User: How can an antibody grip a patch of helix and loop where opposite charges sit beside greasy side chains and exposed glycine backbone? The target is a cyclic-phosphate processing receiver domain-containing protein from Lactobacillaceae.

Target: MKLFLDDLRNVPEGWELVNTVPELEEVFLKHKDQVTHISLDNSLGWNTPQGKTFVDDFIEHQWDVENIWLHSSDFMAVDYMKEQLDIARRGGVISENIKVQIKNYPEDYK

Starting Fv: VH: EVQLVESGGGLVKPGGSLRLSCAASGYTFSKDVDHWVRQAPGKGLEWIGYINLKNGKTHYNEKFKTRFTISVDKAKNSAYLQMNSLRAEDTAVYYCTRYDPFDYGRYYWGQGTLVTVSS VL: DIQMTQSPSSLSASVGDRVTITCRASEDIDNGLAWYQQKPGKVPKLLIYDASNLETGVPSRFSGTGSGTDYTLTISSLQPEDVATYFCQQDEKTPWTFGQGTKLEIK

Computed backbone of the complex, before any changes:
Amino acid sequence: MKLFLDDLRNVPEGWELVNTVPELEEVFLKHKDQVTHISLDNSLGWNTPQGKTFVDDFIEHQWDVENIWLHSSDFMAVDYMKEQLDIARRGGVISENIKVQIKNYPEDYK
Amino acid sequence: EVQLVESGGGLVKPGGSLRLSCAASGYTFSKDVDHWVRQAPGKGLEWIGYINLKNGKTHYNEKFKTRFTISVDKAKNSAYLQMNSLRAEDTAVYYCTRYDPFDYGRYYWGQGTLVTVSS
Amino acid sequence: DIQMTQSPSSLSASVGDRVTITCRASEDIDNGLAWYQQKPGKVPKLLIYDASNLETGVPSRFSGTGSGTDYTLTISSLQPEDVATYFCQQDEKTPWTFGQGTKLEIK
Repeated sequence: MKLFLDDLRNVPEGWELVNTVPELEEVFLKHKDQVTHISLDNSLGWNTPQGKTFVDDFIEHQWDVENIWLHSSDFMAVDYMKEQLDIARRGGVISENIKVQIKNYPEDYK
Repeated sequence: EVQLVESGGGLVKPGGSLRLSCAASGYTFSKDVDHWVRQAPGKGLEWIGYINLKNGKTHYNEKFKTRFTISVDKAKNSAYLQMNSLRAEDTAVYYCTRYDPFDYGRYYWGQGTLVTVSS
Repeated sequence: DIQMTQSPSSLSASVGDRVTITCRASEDIDNGLAWYQQKPGKVPKLLIYDASNLETGVPSRFSGTGSGTDYTLTISSLQPEDVATYFCQQDEKTPWTFGQGTKLEIK
């Protein structure tokens, strides 16, 4: 199960769209053992938590997933999310086996 | 300010056991990971393993896995390294280091405690 | 285990010189690389983490660069107080592994 956090309707084939951080967390926790990939945008529209809030929660609760991908044009937020995830992973707070990658091209999702 | 203090080092005979302690002051360990690293005299650093203080999970360098055990006592805000079947090559300064991703990736190091394994 | 090969083993330079120390990992470590300074009888002091991030309180003459398997610590203008042994460390994968060290001396 591959979850795509974005406020747009154009989700890559084989991915399931979630529009908000609360929705992502609900779906992720309900299907924890089946989710293999989470791909994050940061800007999710007006009056809703940004994608980096999911990263903060992920580390705080010490969640686990095989792949976290970052697909945002918000370079400062991408830097924040990657740095925080890498620091937590290397330190043993979350699994070191989590693959944290920046995936900004449609070819990445094929 | 956060301080880590290792203790429990000393002279021990080959085949003996020793328990090292790492006490933290200035805050509680609840979400941190405690790593142990050693440095033999005139040598480089060698990673021993860690314990996740929230969930109690441990991970060891395979070199030490059968002889060394890392544990925590949350009530005492302390982590421990139990070393068994000690050998002369285990002579080193032993450091605890604390890794907290929420404090901008800071690595806190203790001053170290010397373990000497000799007949 | 990821092997860390550090070069040179020792180095002698003059005050004001630009100094470089290199570290090579046996596989890609994705910037999971730290640099430490250790003076005789002292604990290791973190200088650089995540390959290029300067730790708080470390002088700006220290910098880290590199990616993949090849990483470099640079001291832009050597000072007398920089006499120490320098170690690289990868923390990308357990077990953490360290370079053998570079002993830096003043001519």

Reply: It has to pair charges, satisfy backbone polar groups and cover nonpolar surface together. Every structure and outcome here is computed, with no lab measurement. Numbering is sequential along each chain; H: and L: mark the antibody's heavy and light chains, and unprefixed residues are the target's.

User: The first trial combines H:K31L and H:G56L. In CDR-H1, H:Lys31 forms a salt bridge with Glu60; H:Gly56 has no steady contact. Would binding suffer?

Reply: No, predicted binding improves, and this becomes the parent sequence. H:Leu31 rests against Glu60 and Gln62, while H:Leu56 stays clear. Nonpolar packing may outweigh an exposed salt bridge, though neither swap is isolated.

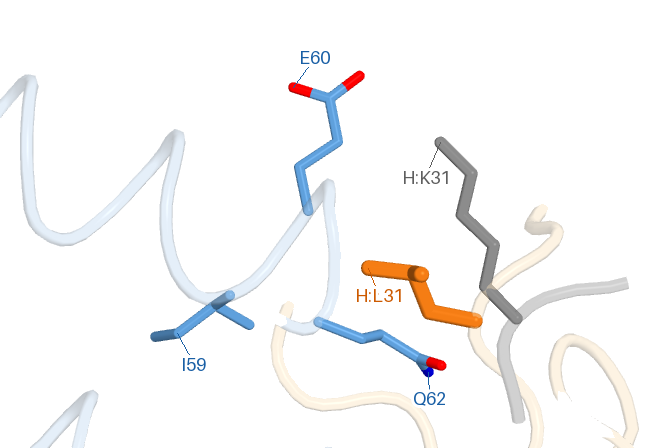
H:K31L near Ile59, Glu60 and Gln62, with old side chains gray, new ones orange and target residues blue. Each close-up shows one of several predicted models, with close polar atoms joined by dashes; the text counts only contacts that most of the models share.

User: In CDR-H2, H:Asn52 and H:Asn55 hydrogen-bond to Gln62, and H:Asn52 also to Gly92's backbone. What affinity change is expected for H:N52V with H:N55V?

Reply: A predicted decrease. Both valines merely graze the target, and H:Val33 loses Gly92. Valine's side chain cannot replace those hydrogen bonds, which probably explains it.

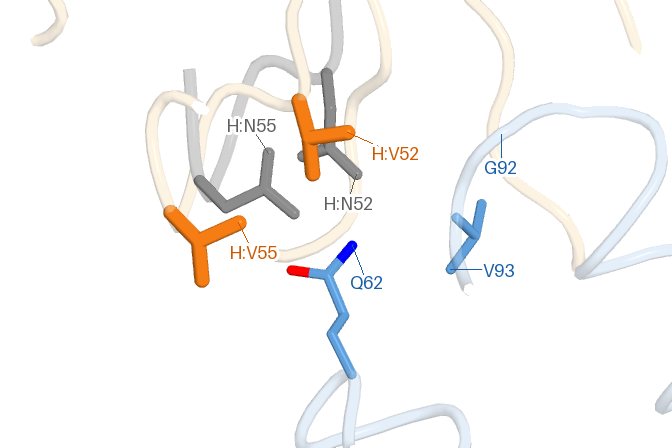
H:N52V and H:N55V beside Gln62, Gly92 and Val93.

User: H:Val33 lies against the Gly91–Val93 loop, H:Tyr50 covers Gly92, and L:Ile29 brushes Arg90. Do H:V33I, H:Y50N and L:I29K make a better binder?

Reply: No, a far worse one is predicted. The model cannot place it confidently, so the cause is unclear. A disturbed fit around the glycines, or lysine near Arg90, could contribute.

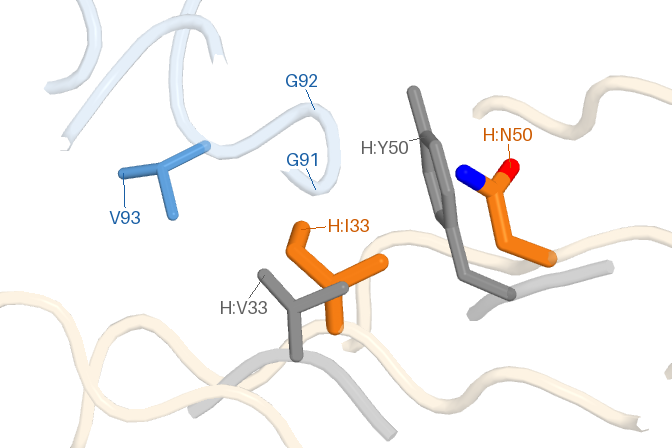
H:V33I and H:Y50N beside Gly91, Gly92 and Val93.

User: H:Y50I replaces that ring over Gly92, and L:N31D changes a CDR-L1 residue grazing Arg90. Does this variant hold on as well?

Reply: No, it is predicted to hold less well. H:Ile50 still meets Gly92, but H:Val33 and H:Asn52 lose their contacts there, and L:Asp31 gains no salt bridge. A flat ring may seat this loop better.

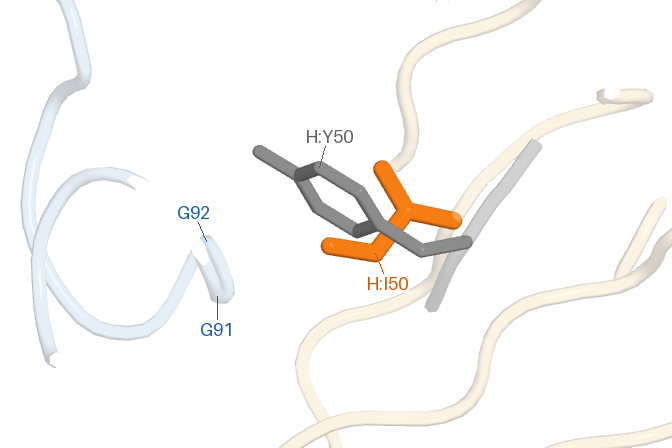
H:Y50I beside Gly91 and Gly92.

User: L:Gly32 skims Arg90, and L:Asp91 in CDR-L3 presses against it. Categorise L:G32N with L:D91H: affinity-enhancing, reducing or neutral?

Reply: Strongly affinity-reducing in the prediction, with no reliable bound arrangement. Asparagine might crowd the space glycine leaves by Arg90, but either swap could be responsible.

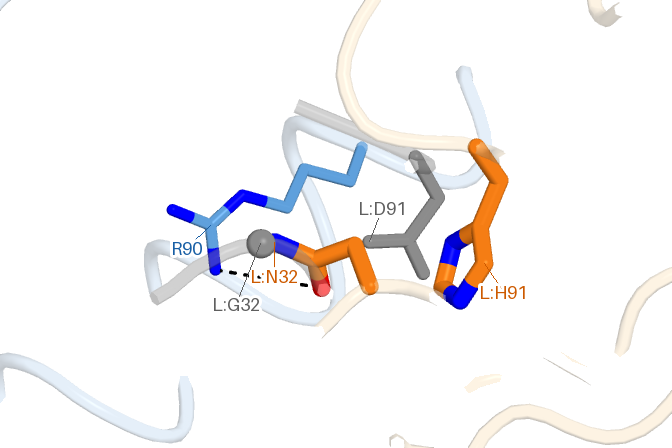
L:G32N and L:D91H around Arg90.

User: In CDR-H3, H:Pro101 touches Val93 and H:Arg106 makes no lasting contact. In CDR-L2, L:Asp50 pairs with Arg90 but sits near like-charged Glu83. Would H:P101A, H:R106L and L:D50G hurt binding?

Reply: No, predicted binding holds steady, and the parent sequence stays. H:Ala101 contacts Ala88 and Val93; the other two remain off the target. Losing both an attraction and a repulsion at L:Asp50 may roughly cancel.

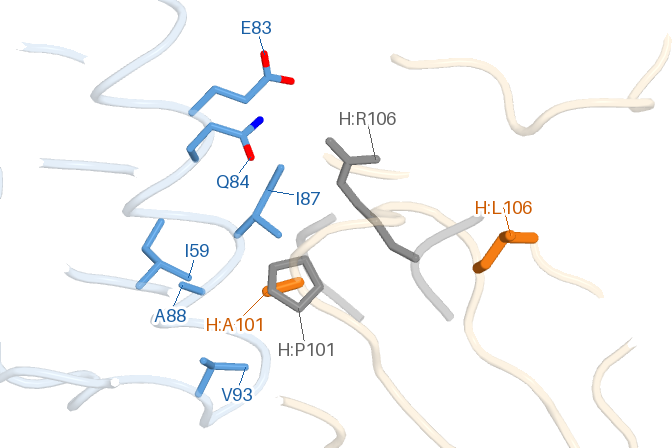
H:P101A and H:R106L with Ile59, Glu83, Gln84, Ile87, Ala88 and Val93.

User: H:Phe29 has no steady contact, L:Asp91 leans on Arg90, and L:Thr94 packs against and hydrogen-bonds to Glu96. What is expected from H:F29S, L:D91F and L:T94S?

Reply: A predicted affinity increase, so all three enter the parent sequence. L:Phe91 lies against Arg90, now joined by L:Trp96. L:Ser94 keeps the Glu96 hydrogen bonds, H:Ser29 stays clear, and L:Asn53 loses its bond to Glu83. Aromatic faces suit arginine's flat, charged group, a plausible contribution among three swaps.

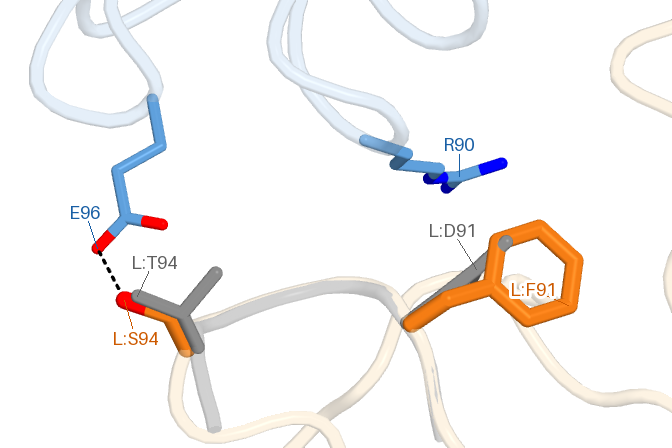
L:T94S and L:D91F with Arg90 and Glu96.

User: H:Pro101 sits on Val93, and H:Tyr107 lightly touches Arg90 and Gly91. Do H:P101R and H:Y107H improve the binder?

Reply: No, the prediction is much worse. H:Arg101 reaches Ile59 as well as Val93, but H:His107 loses contact and L:Trp96 loses a hydrogen bond to Arg90's backbone. A long, charged side chain may suit this nonpolar spot poorly.

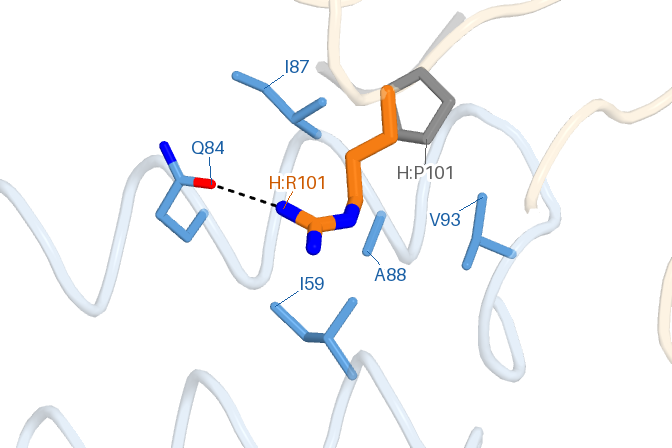
H:P101R among Ile59, Gln84, Ile87, Ala88 and Val93.

User: In CDR-H3, H:Phe102 now lacks steady contact, and H:Tyr104 grazes Glu83 and Ile87. With H:F102Y and H:Y104H, does the antibody hold on as well?

Reply: Yes, and even better by prediction; both join the parent sequence. H:Tyr102 stays off the target and H:His104 only brushes Ile87, so their contacts explain little. L:Asp30 gains a salt bridge to Arg90, suggesting an indirect effect.

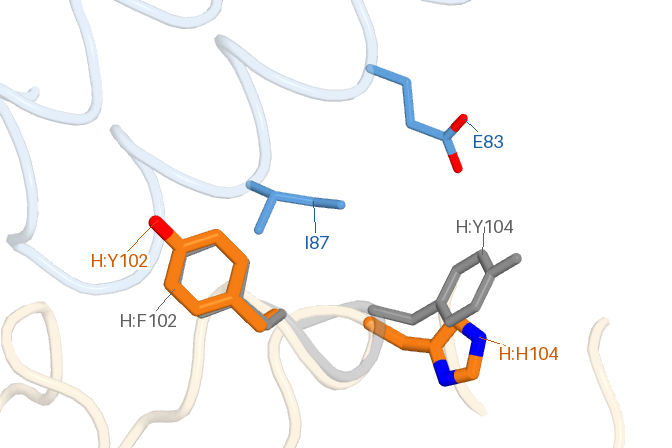
H:Y104H and H:F102Y with Glu83 and Ile87.

User: H:Leu31 now touches Ile59, Glu60, Gln62 and Val93. H:Tyr99 hydrogen-bonds to Ile87's backbone and covers Gly91 and Val93. How would you categorise H:L31P with H:Y99G?

Reply: As sharply affinity-reducing in the model, which finds no convincing pose. Glycine removes the ring and its hydroxyl, while proline shortens reach and constrains CDR-H1, so both plausibly hurt.

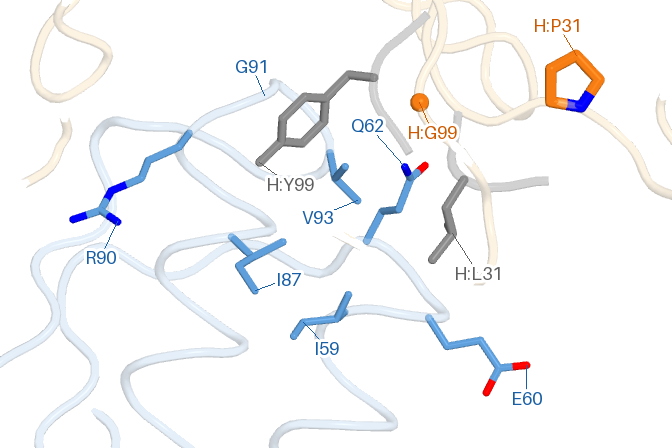
H:L31P and H:Y99G, laid onto the parent sequence's pose, with Ile59, Glu60, Gln62, Ile87, Arg90, Gly91 and Val93.

User: H:Gly105 skims Ile87, L:Ile29 skims Arg90, and L:Glu92 forms salt bridges with Arg89 and Arg90. Would binding suffer with H:G105T, L:I29Y and L:E92T?

Reply: Yes, predicted binding suffers badly, and the placement is uncertain. Removing the charge that pairs with both arginines is a likely cause, though added bulk at the other positions could matter.

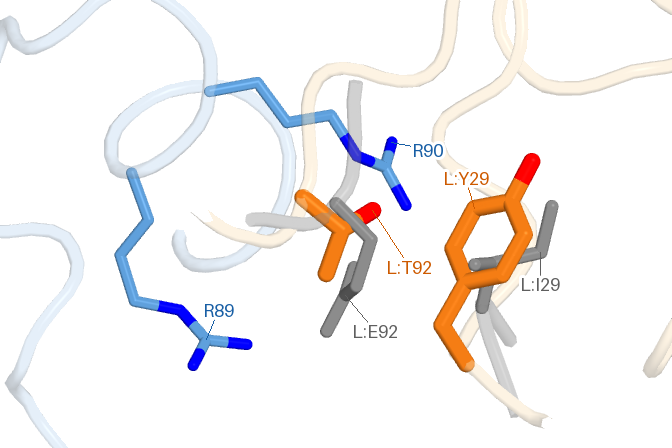
L:E92T and L:I29Y near Arg89 and Arg90.

User: What affinity change is expected from H:G105S beside Ile87, L:E92L at the arginine pair, and L:S94H, where serine hydrogen-bonds to Glu96?

Reply: A large predicted decrease. H:Ser105 and L:Leu92 make no steady contact, and L:Asp30 loses its salt bridges to Lys82 and Arg90. L:His94 bonds to Glu96 but loses the backbone hydrogen bond. New H:His104 packing on Ile87 apparently cannot offset the weakened polar network.

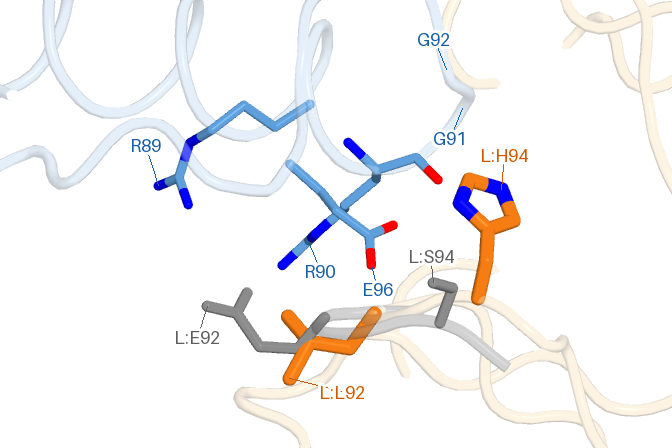
L:S94H and L:E92L with Arg89, Arg90, Gly91, Gly92 and Glu96.

User: H:His104 brushes Ile87, and L:Ser94 holds Glu96 through side chain and backbone. Do H:H104L and L:S94N make a better binder?

Reply: No, a much worse one is predicted. H:Leu104 still only grazes Ile87. L:Asn94 and H:His59 bond to Glu96, but the backbone bond disappears, along with H:His35's packing on Gly91 and the L:Asp30–Arg90 bridge. Larger residues replacing L:Ser94 may shift the fit.

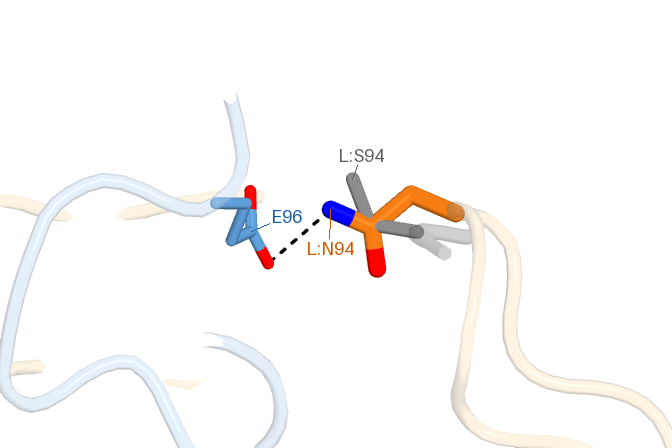
L:S94N beside Glu96.

User: H:Val33 contacts Gly92 and Val93, H:Pro101 contacts Val93, and L:Glu92 pairs with both arginines. Does a variant with H:V33I, H:P101G and L:E92L hold on as well?

Reply: No, it is predicted to hold far less well, without a dependable pose. The lost charge is again suspect, but extra bulk in CDR-H1 or a looser CDR-H3 could contribute.

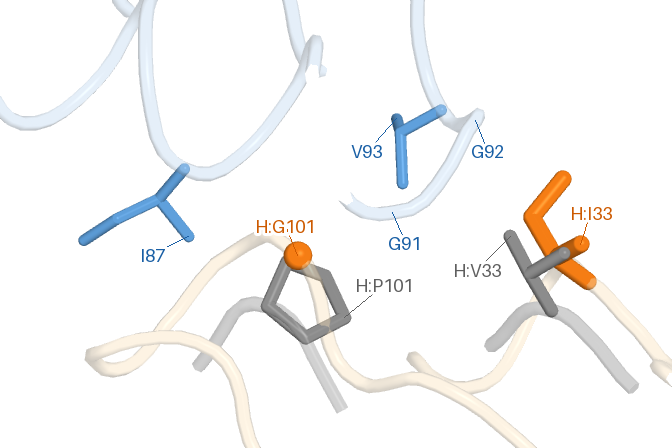
H:V33I and H:P101G with Ile87, Gly91, Gly92 and Val93.

User: L:Ile29 and L:Gly32 both lightly touch Arg90. Which category fits L:I29L with L:G32S?

Reply: Affinity-reducing, by prediction. Neither new residue keeps contact. H:His59 gains a bond to Glu96, but L:Asp30 loses its backbone bond and salt bridge to Arg90, and L:Glu92 loses Arg89. The original pair probably shapes CDR-L1 to position those acids.

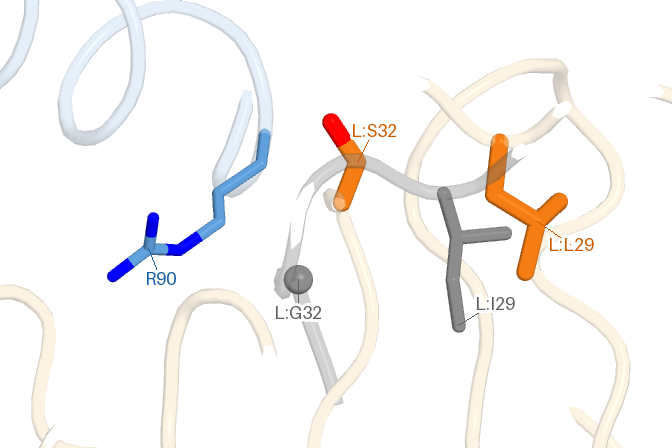
L:G32S and L:I29L around Arg90.

User: Which design comes out best?

Reply: The one carrying H:F29S, H:K31L, H:G56L, H:F102Y, H:Y104H, L:D91F and L:T94S. Its predicted binding is far better than the start's, with moderate confidence in the interface.

Final Fv: VH: EVQLVESGGGLVKPGGSLRLSCAASGYTSSLDVDHWVRQAPGKGLEWIGYINLKNLKTHYNEKFKTRFTISVDKAKNSAYLQMNSLRAEDTAVYYCTRYDPYDHGRYYWGQGTLVTVSS VL: DIQMTQSPSSLSASVGDRVTITCRASEDIDNGLAWYQQKPGKVPKLLIYDASNLETGVPSRFSGTGSGTDYTLTISSLQPEDVATYFCQQFEKSPWTFGQGTKLEIK

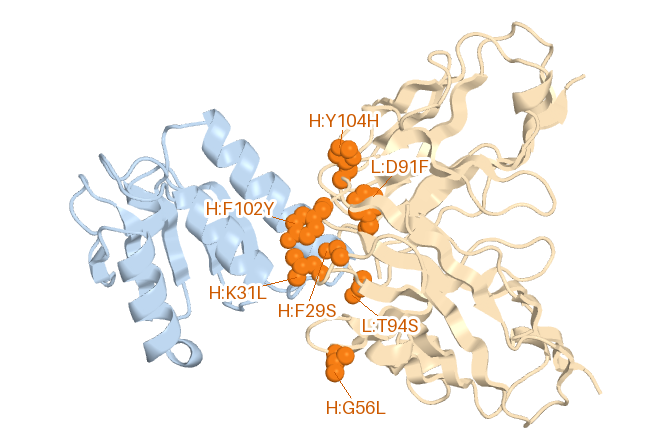
The whole final complex, with the target pale blue, the binder pale orange and side chains differing from the start as orange spheres.

User: What does this target want from a binder?

Reply: The predictions favor acids and aromatics around its basic helix: L:Asp30 for Lys82 and Arg90, L:Glu92 for Arg89 and Arg90, and L:Phe91 and L:Trp96 against Arg90. Glu96 suits a small hydroxyl residue such as L:Ser94, with its backbone bond intact.

On the heavy chain, they favor nonpolar H:Leu31 near Ile59 and Val93, amides at H:Asn52 and H:Asn55 for Gln62, and H:Val33, H:His35, H:Tyr50 and H:Tyr99 around the Gly91–Val93 loop. A compact proline or alanine fits at H:101.

They disfavor removing L:Glu92's charge or the CDR-H2 amides, replacing L:Ile29, H:Tyr50 or H:Tyr99, enlarging H:Val33, L:Gly32 or H:Gly105, and putting histidine or asparagine at L:94. Because every trial combines swaps, each single-position preference remains an inference.